Researcher: What surface does this antibody Fv cover?

Modeller: A mostly helical face of a DUF3489 domain-containing protein from Rhodobacterales, mixing hydrophobic and basic side chains. Every structure and binding outcome here is computed rather than measured.

Researcher: The target sequence is: MIIDPKSKTKVQASKPTGQKLTRQQQLAKLLCRKSGASVAQIQKAFGWQPHTARAAISMLRKGGMAIERTDTGKGPVYGAASEG

The starting Fv, numbered sequentially along each chain, is: VH: QVQLVQSGAEVKKPGSSVKVSCKASGGTSDDYIDGWVRQAPGQGLEWVGSVFAAVEFTNYARKFQGRVTITADKSSNIAYMELTSLRFEDTAVYYCARSQLYDSDDDDGDFYVVPDVWGQGTTVTVSS VL: QSALTQPPSASGSPGQSVTISCTGTYNGNGRYGYASWYQQHAGKVPKLMIFEASKRPSGVPDRFSGSKSGNTASLTVSGLQAEDEADYYCSSYSPSPMTVVFGGGTKLTVL

The two are predicted to dock like this:
Amino acid sequence: MIIDPKSKTKVQASKPTGQKLTRQQQLAKLLCRKSGASVAQIQKAFGWQPHTARAAISMLRKGGMAIERTDTGKGPVYGAASEG
Amino acid sequence: QVQLVQSGAEVKKPGSSVKVSCKASGGTSDDYIDGWVRQAPGQGLEWVGSVFAAVEFTNYARKFQGRVTITADKSSNIAYMELTSLRFEDTAVYYCARSQLYDSDDDDGDFYVVPDVWGQGTTVTVSS
Amino acid sequence: QSALTQPPSASGSPGQSVTISCTGTYNGNGRYGYASWYQQHAGKVPKLMIFEASKRPSGVPDRFSGSKSGNTASLTVSGLQAEDEADYYCSSYSPSPMTVVFGGGTKLTVL
């Protein structure tokens, strides 16, 4: 009787260097920066119209990303919720 | 003025898959949503799902979750809907329908979708 | 709320006005549950007639008008013509779960 060794869990290799990030993943990374991003900054980063930038934020939230909105005198700024 | 042209009619057996294509021409904006709507014989319109190619986002109606895949190829300007594990009740005309992105006045990022350009439809018949 | 209720049929004589109701088009009293209306002739693709509750796309005659009050949207076809005989669907966007919802359709008969 061959004792099966414990299940070999192959850890998937980390993403290869140069793997394309989706636009959503790129936006998520932008929002994880300390400063977050305004709608205007998101538009510039991706070449989007204002409503496209706002729709992309909404899609990230509905996908489960915690995103905080901070209203400033220059308009709202969006950033990933930080634990500290 | 954008036009949507779909692939031809298909006859499929239960348990198989179908992939319908939708080629857009004449449009120049990439801030649109490519949706899919089906209509069974004698029935109303039913939303299947969509792809927002500009942000690389898809959403599927709950009824189709797990059986449908909607994709878009930006370089060819073709969107696709693939439906797997076909059943008799999947017999329908499948439309692609493109929507402008309609902005809500809400700064919470909500938007709404209004399909305003439709393909000619693709009849999918599931029969044994 | 994910259901839109329309009467299954409506009818009118040429030159009259007919109004088709669509109830449940809005999630709450905000601006985000706008109704759209589609016309579909037998064997043809749907055509957008009204969006944002009351706006007409270019090329849609002004005898087609839309309105809303509370949770009910309405499509009015005035100066009814024989070619208006078709199925009419209301539609709205549901932000949760981010889908388009259609009413069951109303068959308009021109007598």

What does VH D31Q+F52R do?

Modeller: It scores far below the parent, meaning the best design so far. VH Asp31 hydrogen-bonds to target His51, and VH Phe52 rests against target Met59. The variant has no reliable placement, so neither substitution can be singled out.

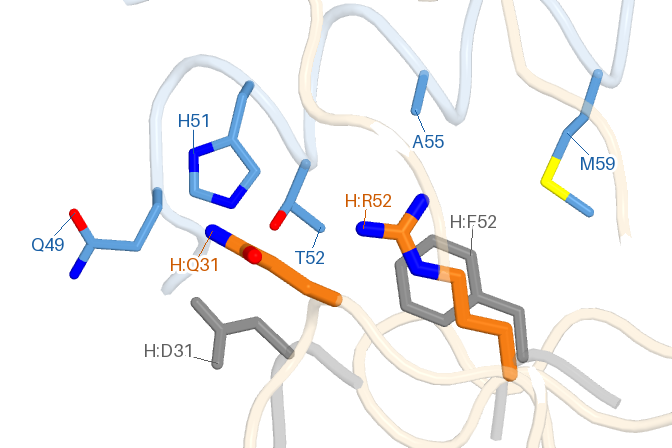
VH D31Q+F52R near target His51, Thr52 and Met59, with old side chains gray, new ones orange and target residues blue. These views use one predicted model apiece and draw its polar contacts as dashes; a bond that most other predictions lack is treated as absent in the text.

Researcher: And VH F57L+L101G?

Modeller: A large predicted loss. In the parent, VH Phe57 covers target Gln24 and Met59, while VH Leu101 meets target His51 and Ala55. Shrinking both may remove too much packing, though the new contacts are uncertain.

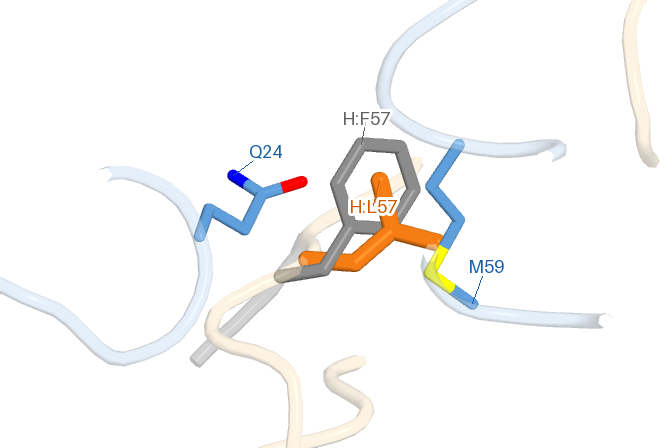
VH F57L, overlaid on the parent's pose, beside target Gln24 and Met59.

Researcher: What about VH F57D+L101R?

Modeller: It is predicted to be harmless, about level with the parent, which stays. VH Asp57 still meets target Gln24 and Met59. VH Arg101 keeps leucine's packing and adds hydrogen bonds to target His51, but VH Asp103 loses its salt bridge to target Arg54. Gains and losses may cancel.

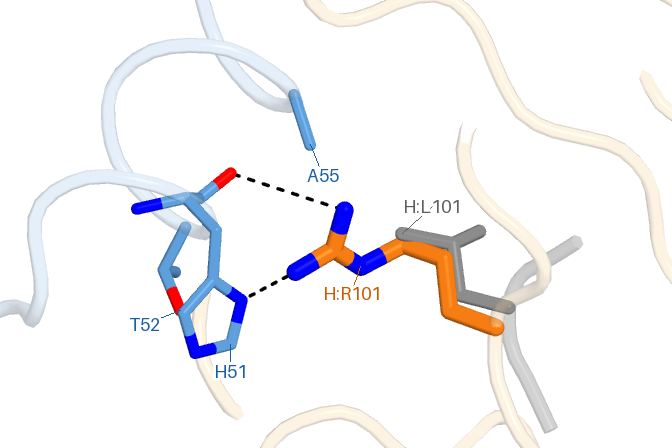
VH L101R near target His51, Thr52 and Ala55, with the parent overlaid on the new pose.

Researcher: How does VH F52E+F111V fare?

Modeller: It scores far below the parent and finds no dependable pose. Both original rings touch target Met59, and VH Phe111 also reaches target Ala55. A carboxylate and a small valine probably cover this hydrophobic patch poorly.

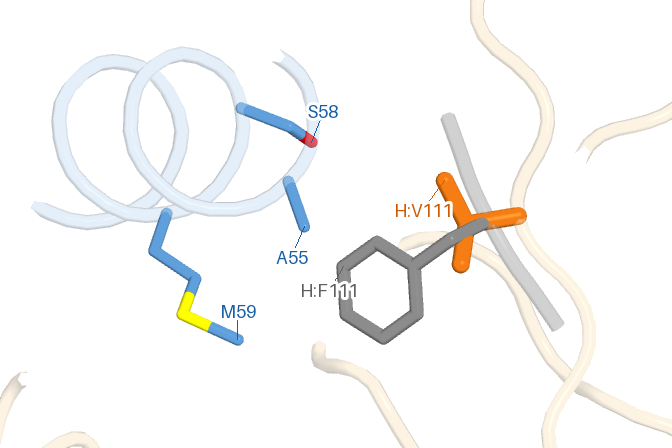
VH F111V, overlaid on the parent's pose, near target Ala55, Ser58 and Met59.

Researcher: And VH D108P+F111Y?

Modeller: A predicted gain, making this the parent. VH Pro108 only grazes target Arg69, giving up aspartate's salt bridge. VH Tyr111 keeps the ring against target Ala55 and Met59 and adds target Ser58. Tyrosine may suit that partly polar edge, but the credit belongs to the pair.

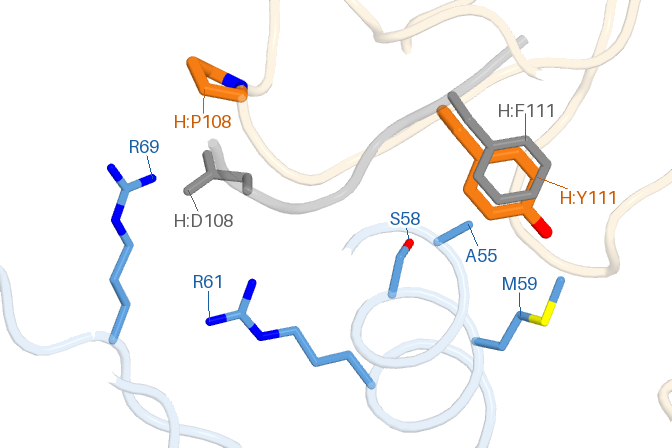
VH D108P+F111Y with target Ala55, Ser58, Met59 and Arg69.

Researcher: What happens with VH D31W+Y111P?

Modeller: It is predicted to be very harmful. In this parent, VH Asp31 hydrogen-bonds to target Thr52. The pair replaces that small polar group with a bulky one and removes the VH Tyr111 ring from the target helix, plausibly explaining why no convincing pose emerges.

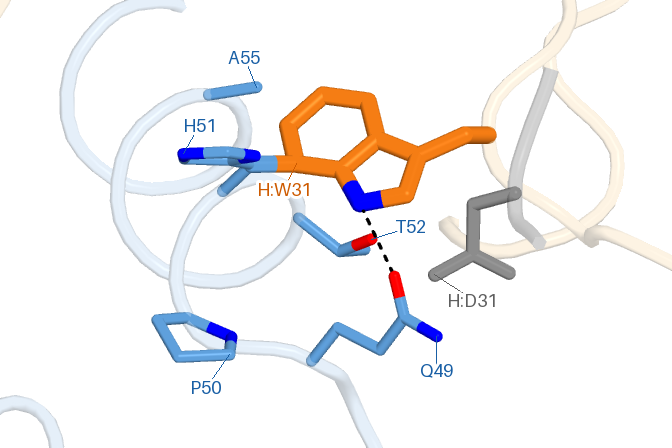
VH D31W near target Gln49, His51 and Thr52.

Researcher: And VH D30E+F57L?

Modeller: It scores below the parent. VH Asp30 just brushes target Gln49, and glutamate makes no lasting contact. VH Leu57 keeps target Met59 but loses phenylalanine's contact with target Gln24, a possible source of the loss.

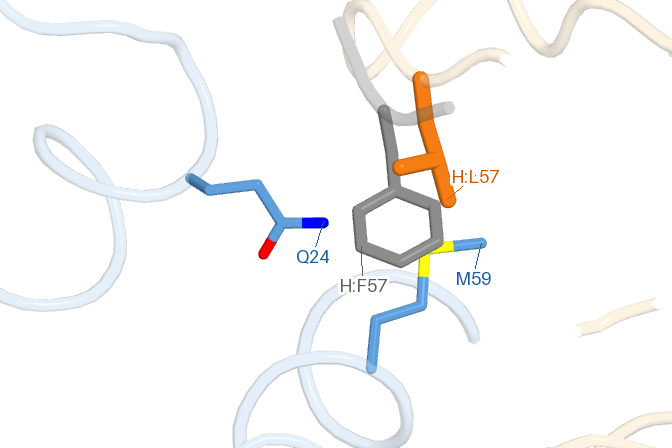
VH F57L beside target Gln24 and Met59.

Researcher: What does VH V55P+F57Q give?

Modeller: A large predicted loss, with no trustworthy placement. The parent's VH Val55 lies against target Trp48 and Met59, with VH Phe57 sharing the methionine. Proline may distort this CDR-H2 loop while glutamine reduces its hydrophobic surface.

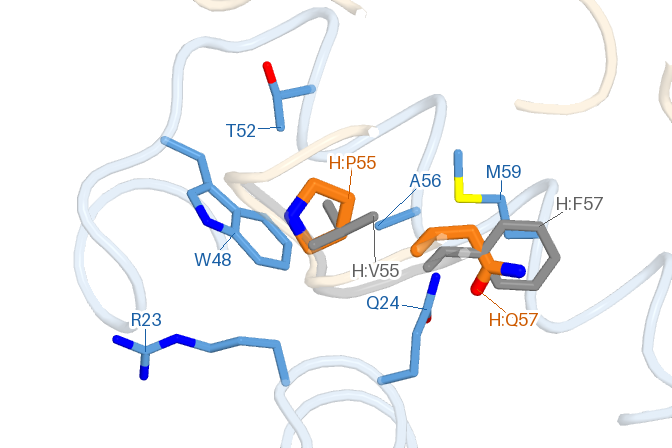
VH V55P+F57Q near target Gln24, Trp48 and Met59.

Researcher: How about VH D30E+Y111L?

Modeller: It scores far below the parent and cannot be placed confidently. VH Asp30 is peripheral, whereas VH Tyr111 spans target Ala55, Ser58 and Met59. Valine, proline and leucine at VH 111 all accompany large losses, suggesting that a ring matters, although none appears alone.

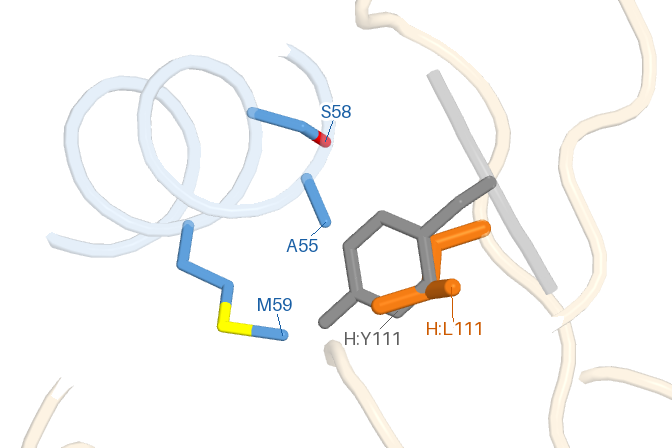
VH Y111L with target Ala55, Ser58 and Met59.

Researcher: And VH E56Q+F57Q?

Modeller: That pair is predicted to be harmful. VH Gln56 preserves glutamate's hydrogen bond to the backbone of target Arg23. VH Gln57 keeps target Met59 and swaps packing against target Gln24 for a hydrogen bond. That bond may not repay losing both a ring and a negative charge near arginine.

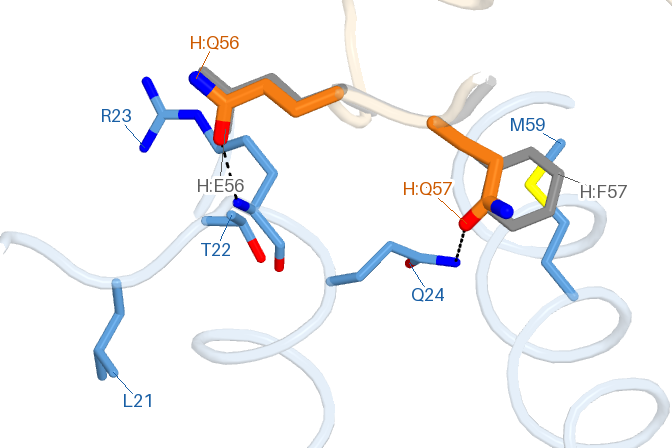
VH E56Q+F57Q near target Thr22, Arg23, Gln24 and Met59.

Researcher: What comes of VH F57M+P108D?

Modeller: A predicted loss. VH Asp108 restores the salt bridge to target Arg69, but VH Met57 keeps target Met59 without Gln24. The pose shifts, and VH Asp31 loses its hydrogen bond to target Thr52. The recovered bridge apparently cannot compensate.

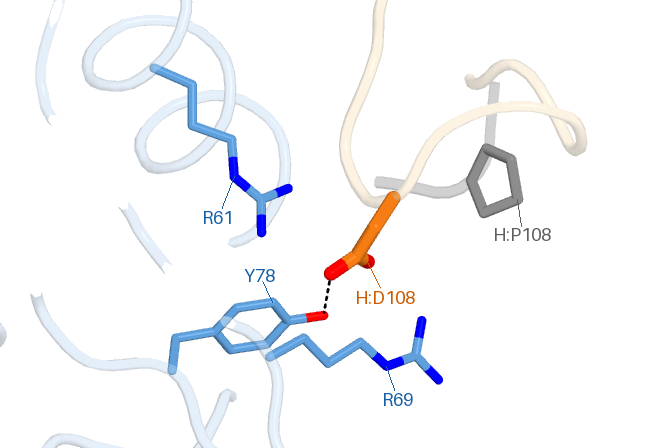
VH P108D near target Arg61, Arg69 and Tyr78.

Researcher: And VH F57V + VL S96T?

Modeller: It scores level with the parent, which is retained. VH Val57 touches target Gln24 and Met59 as phenylalanine does, and neither residue at VL 96 makes steady contact. In the shifted pose, VH Val55 gains a backbone hydrogen bond with target Gln24, perhaps offsetting the missing ring.

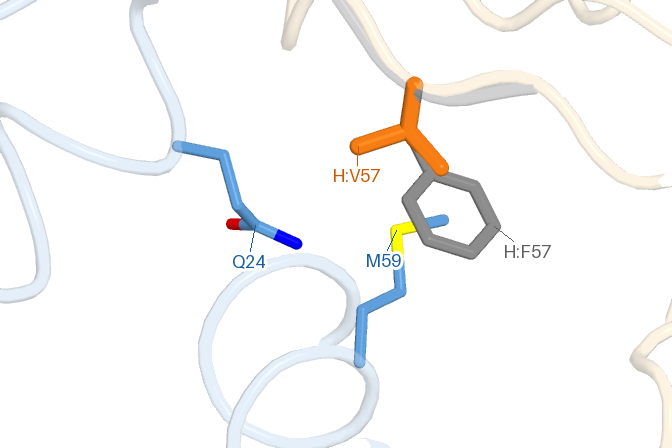
VH F57V beside target Gln24 and Met59, with the parent overlaid on the new pose.

Researcher: How does the round with VH V55A + VL S94G go?

Modeller: It is predicted to be helpful, and both substitutions carry forward. VH Ala55 keeps target Trp48, leaves target Met59 and settles against target Gln24 with a hydrogen bond between backbones. VL Gly94 grazes target Lys62, where serine has no steady contact. As the pose shifts, VL Pro97 reaches target Met59 and VH Phe57 disengages. The smaller side chains may permit this reseating.

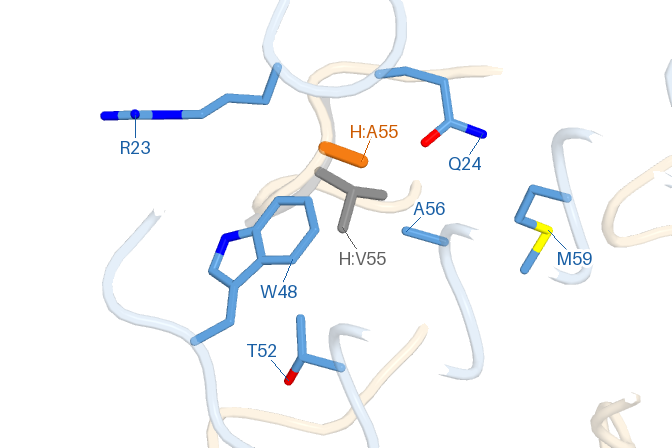
VH V55A near target Gln24, Trp48 and Met59.

Researcher: What about VH F57Y+L101A?

Modeller: It scores far below the parent. VH Tyr57 regains target Gln24 and Met59, while VH Ala101 trades leucine's packing against target Ala55 for a backbone hydrogen bond to target His51. VH Tyr111 also loses a backbone hydrogen bond to target Ser58. Alongside the glycine and arginine variants, this suggests VH 101 needs a substantial side chain.

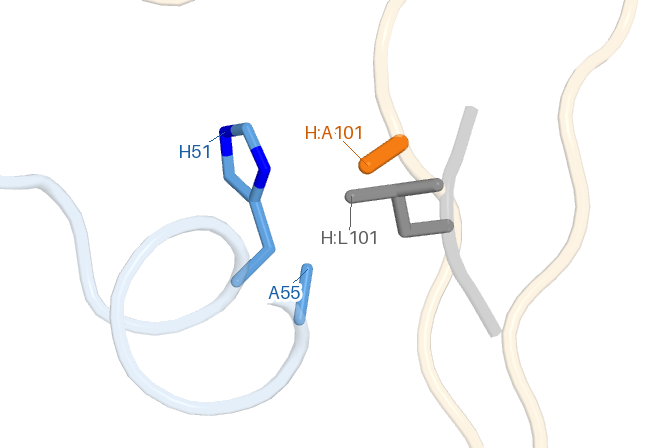
VH L101A beside target His51 and Ala55.

Researcher: And VH A54I+G109D?

Modeller: It scores above the parent and replaces it. VH Ile54 packs against target Trp48 and Thr52, which alanine hardly reaches. Where glycine makes only glancing contacts, VH Asp109 forms a salt bridge with target Arg69, a hydrogen bond to target Tyr78 and a backbone hydrogen bond to target Ser58. The pose shifts, bringing VH Phe57 back into contact. Fuller packing and charge pairing could both contribute.

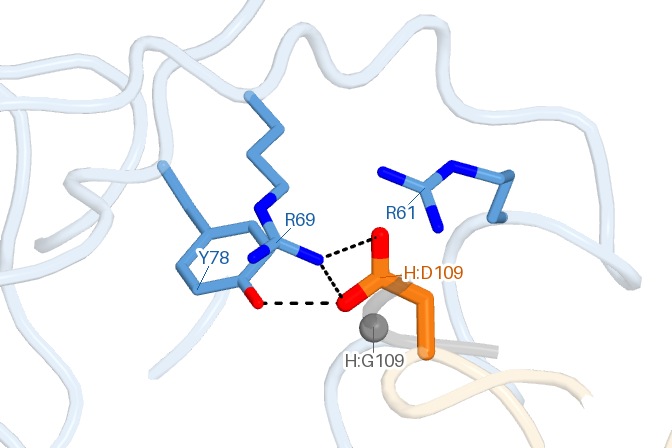
VH G109D near target Arg61, Arg69 and Tyr78.

Researcher: Which design is best overall?

Modeller: That one, carrying VH A54I+V55A+D108P+G109D+F111Y and VL S94G. It scores far above the start, with moderate confidence in its predicted interface.

Its sequence is: VH: QVQLVQSGAEVKKPGSSVKVSCKASGGTSDDYIDGWVRQAPGQGLEWVGSVFAIAEFTNYARKFQGRVTITADKSSNIAYMELTSLRFEDTAVYYCARSQLYDSDDDPDDYYVVPDVWGQGTTVTVSS VL: QSALTQPPSASGSPGQSVTISCTGTYNGNGRYGYASWYQQHAGKVPKLMIFEASKRPSGVPDRFSGSKSGNTASLTVSGLQAEDEADYYCSSYGPSPMTVVFGGGTKLTVL

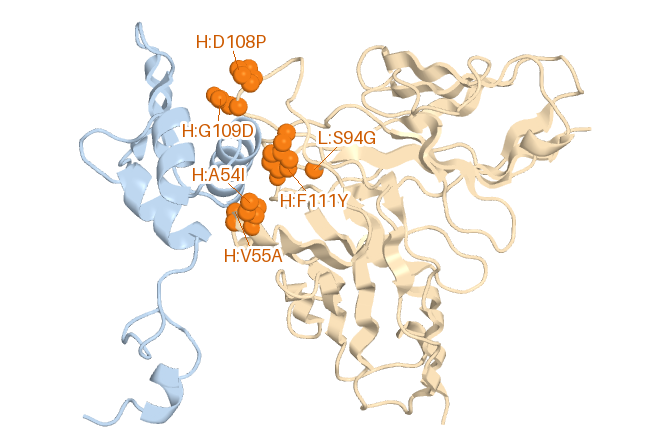
The final complex, with the target pale blue, the binder pale orange and side chains that differ from the start as orange spheres.

Researcher: What does this target want from a binder?

Modeller: The predictions favor hydrophobic cover around target Met59, supplied by VH Phe52, Phe57 and Tyr111 with VL Pro97 and Met98. Beside target Trp48, they favor a larger hydrophobic residue at VH 54 and a small one at VH 55. VH 101 appears to need enough length to pack against target Ala55.

Around this core, the favored design places acids: VH Asp31 at target His51 and Thr52, VH Glu56 at target Arg23, and VH Asp103, Asp109 and Asp110 at target Arg54, Arg69 and Lys62, respectively.

The predictions discourage charge at VH 52, proline at VH 55, glycine or alanine at VH 101, and losing the ring at VH 111. VH 57 sometimes tolerates replacement, but no such variant scores above its parent. Because every round pairs substitutions, each single-position preference remains an inference.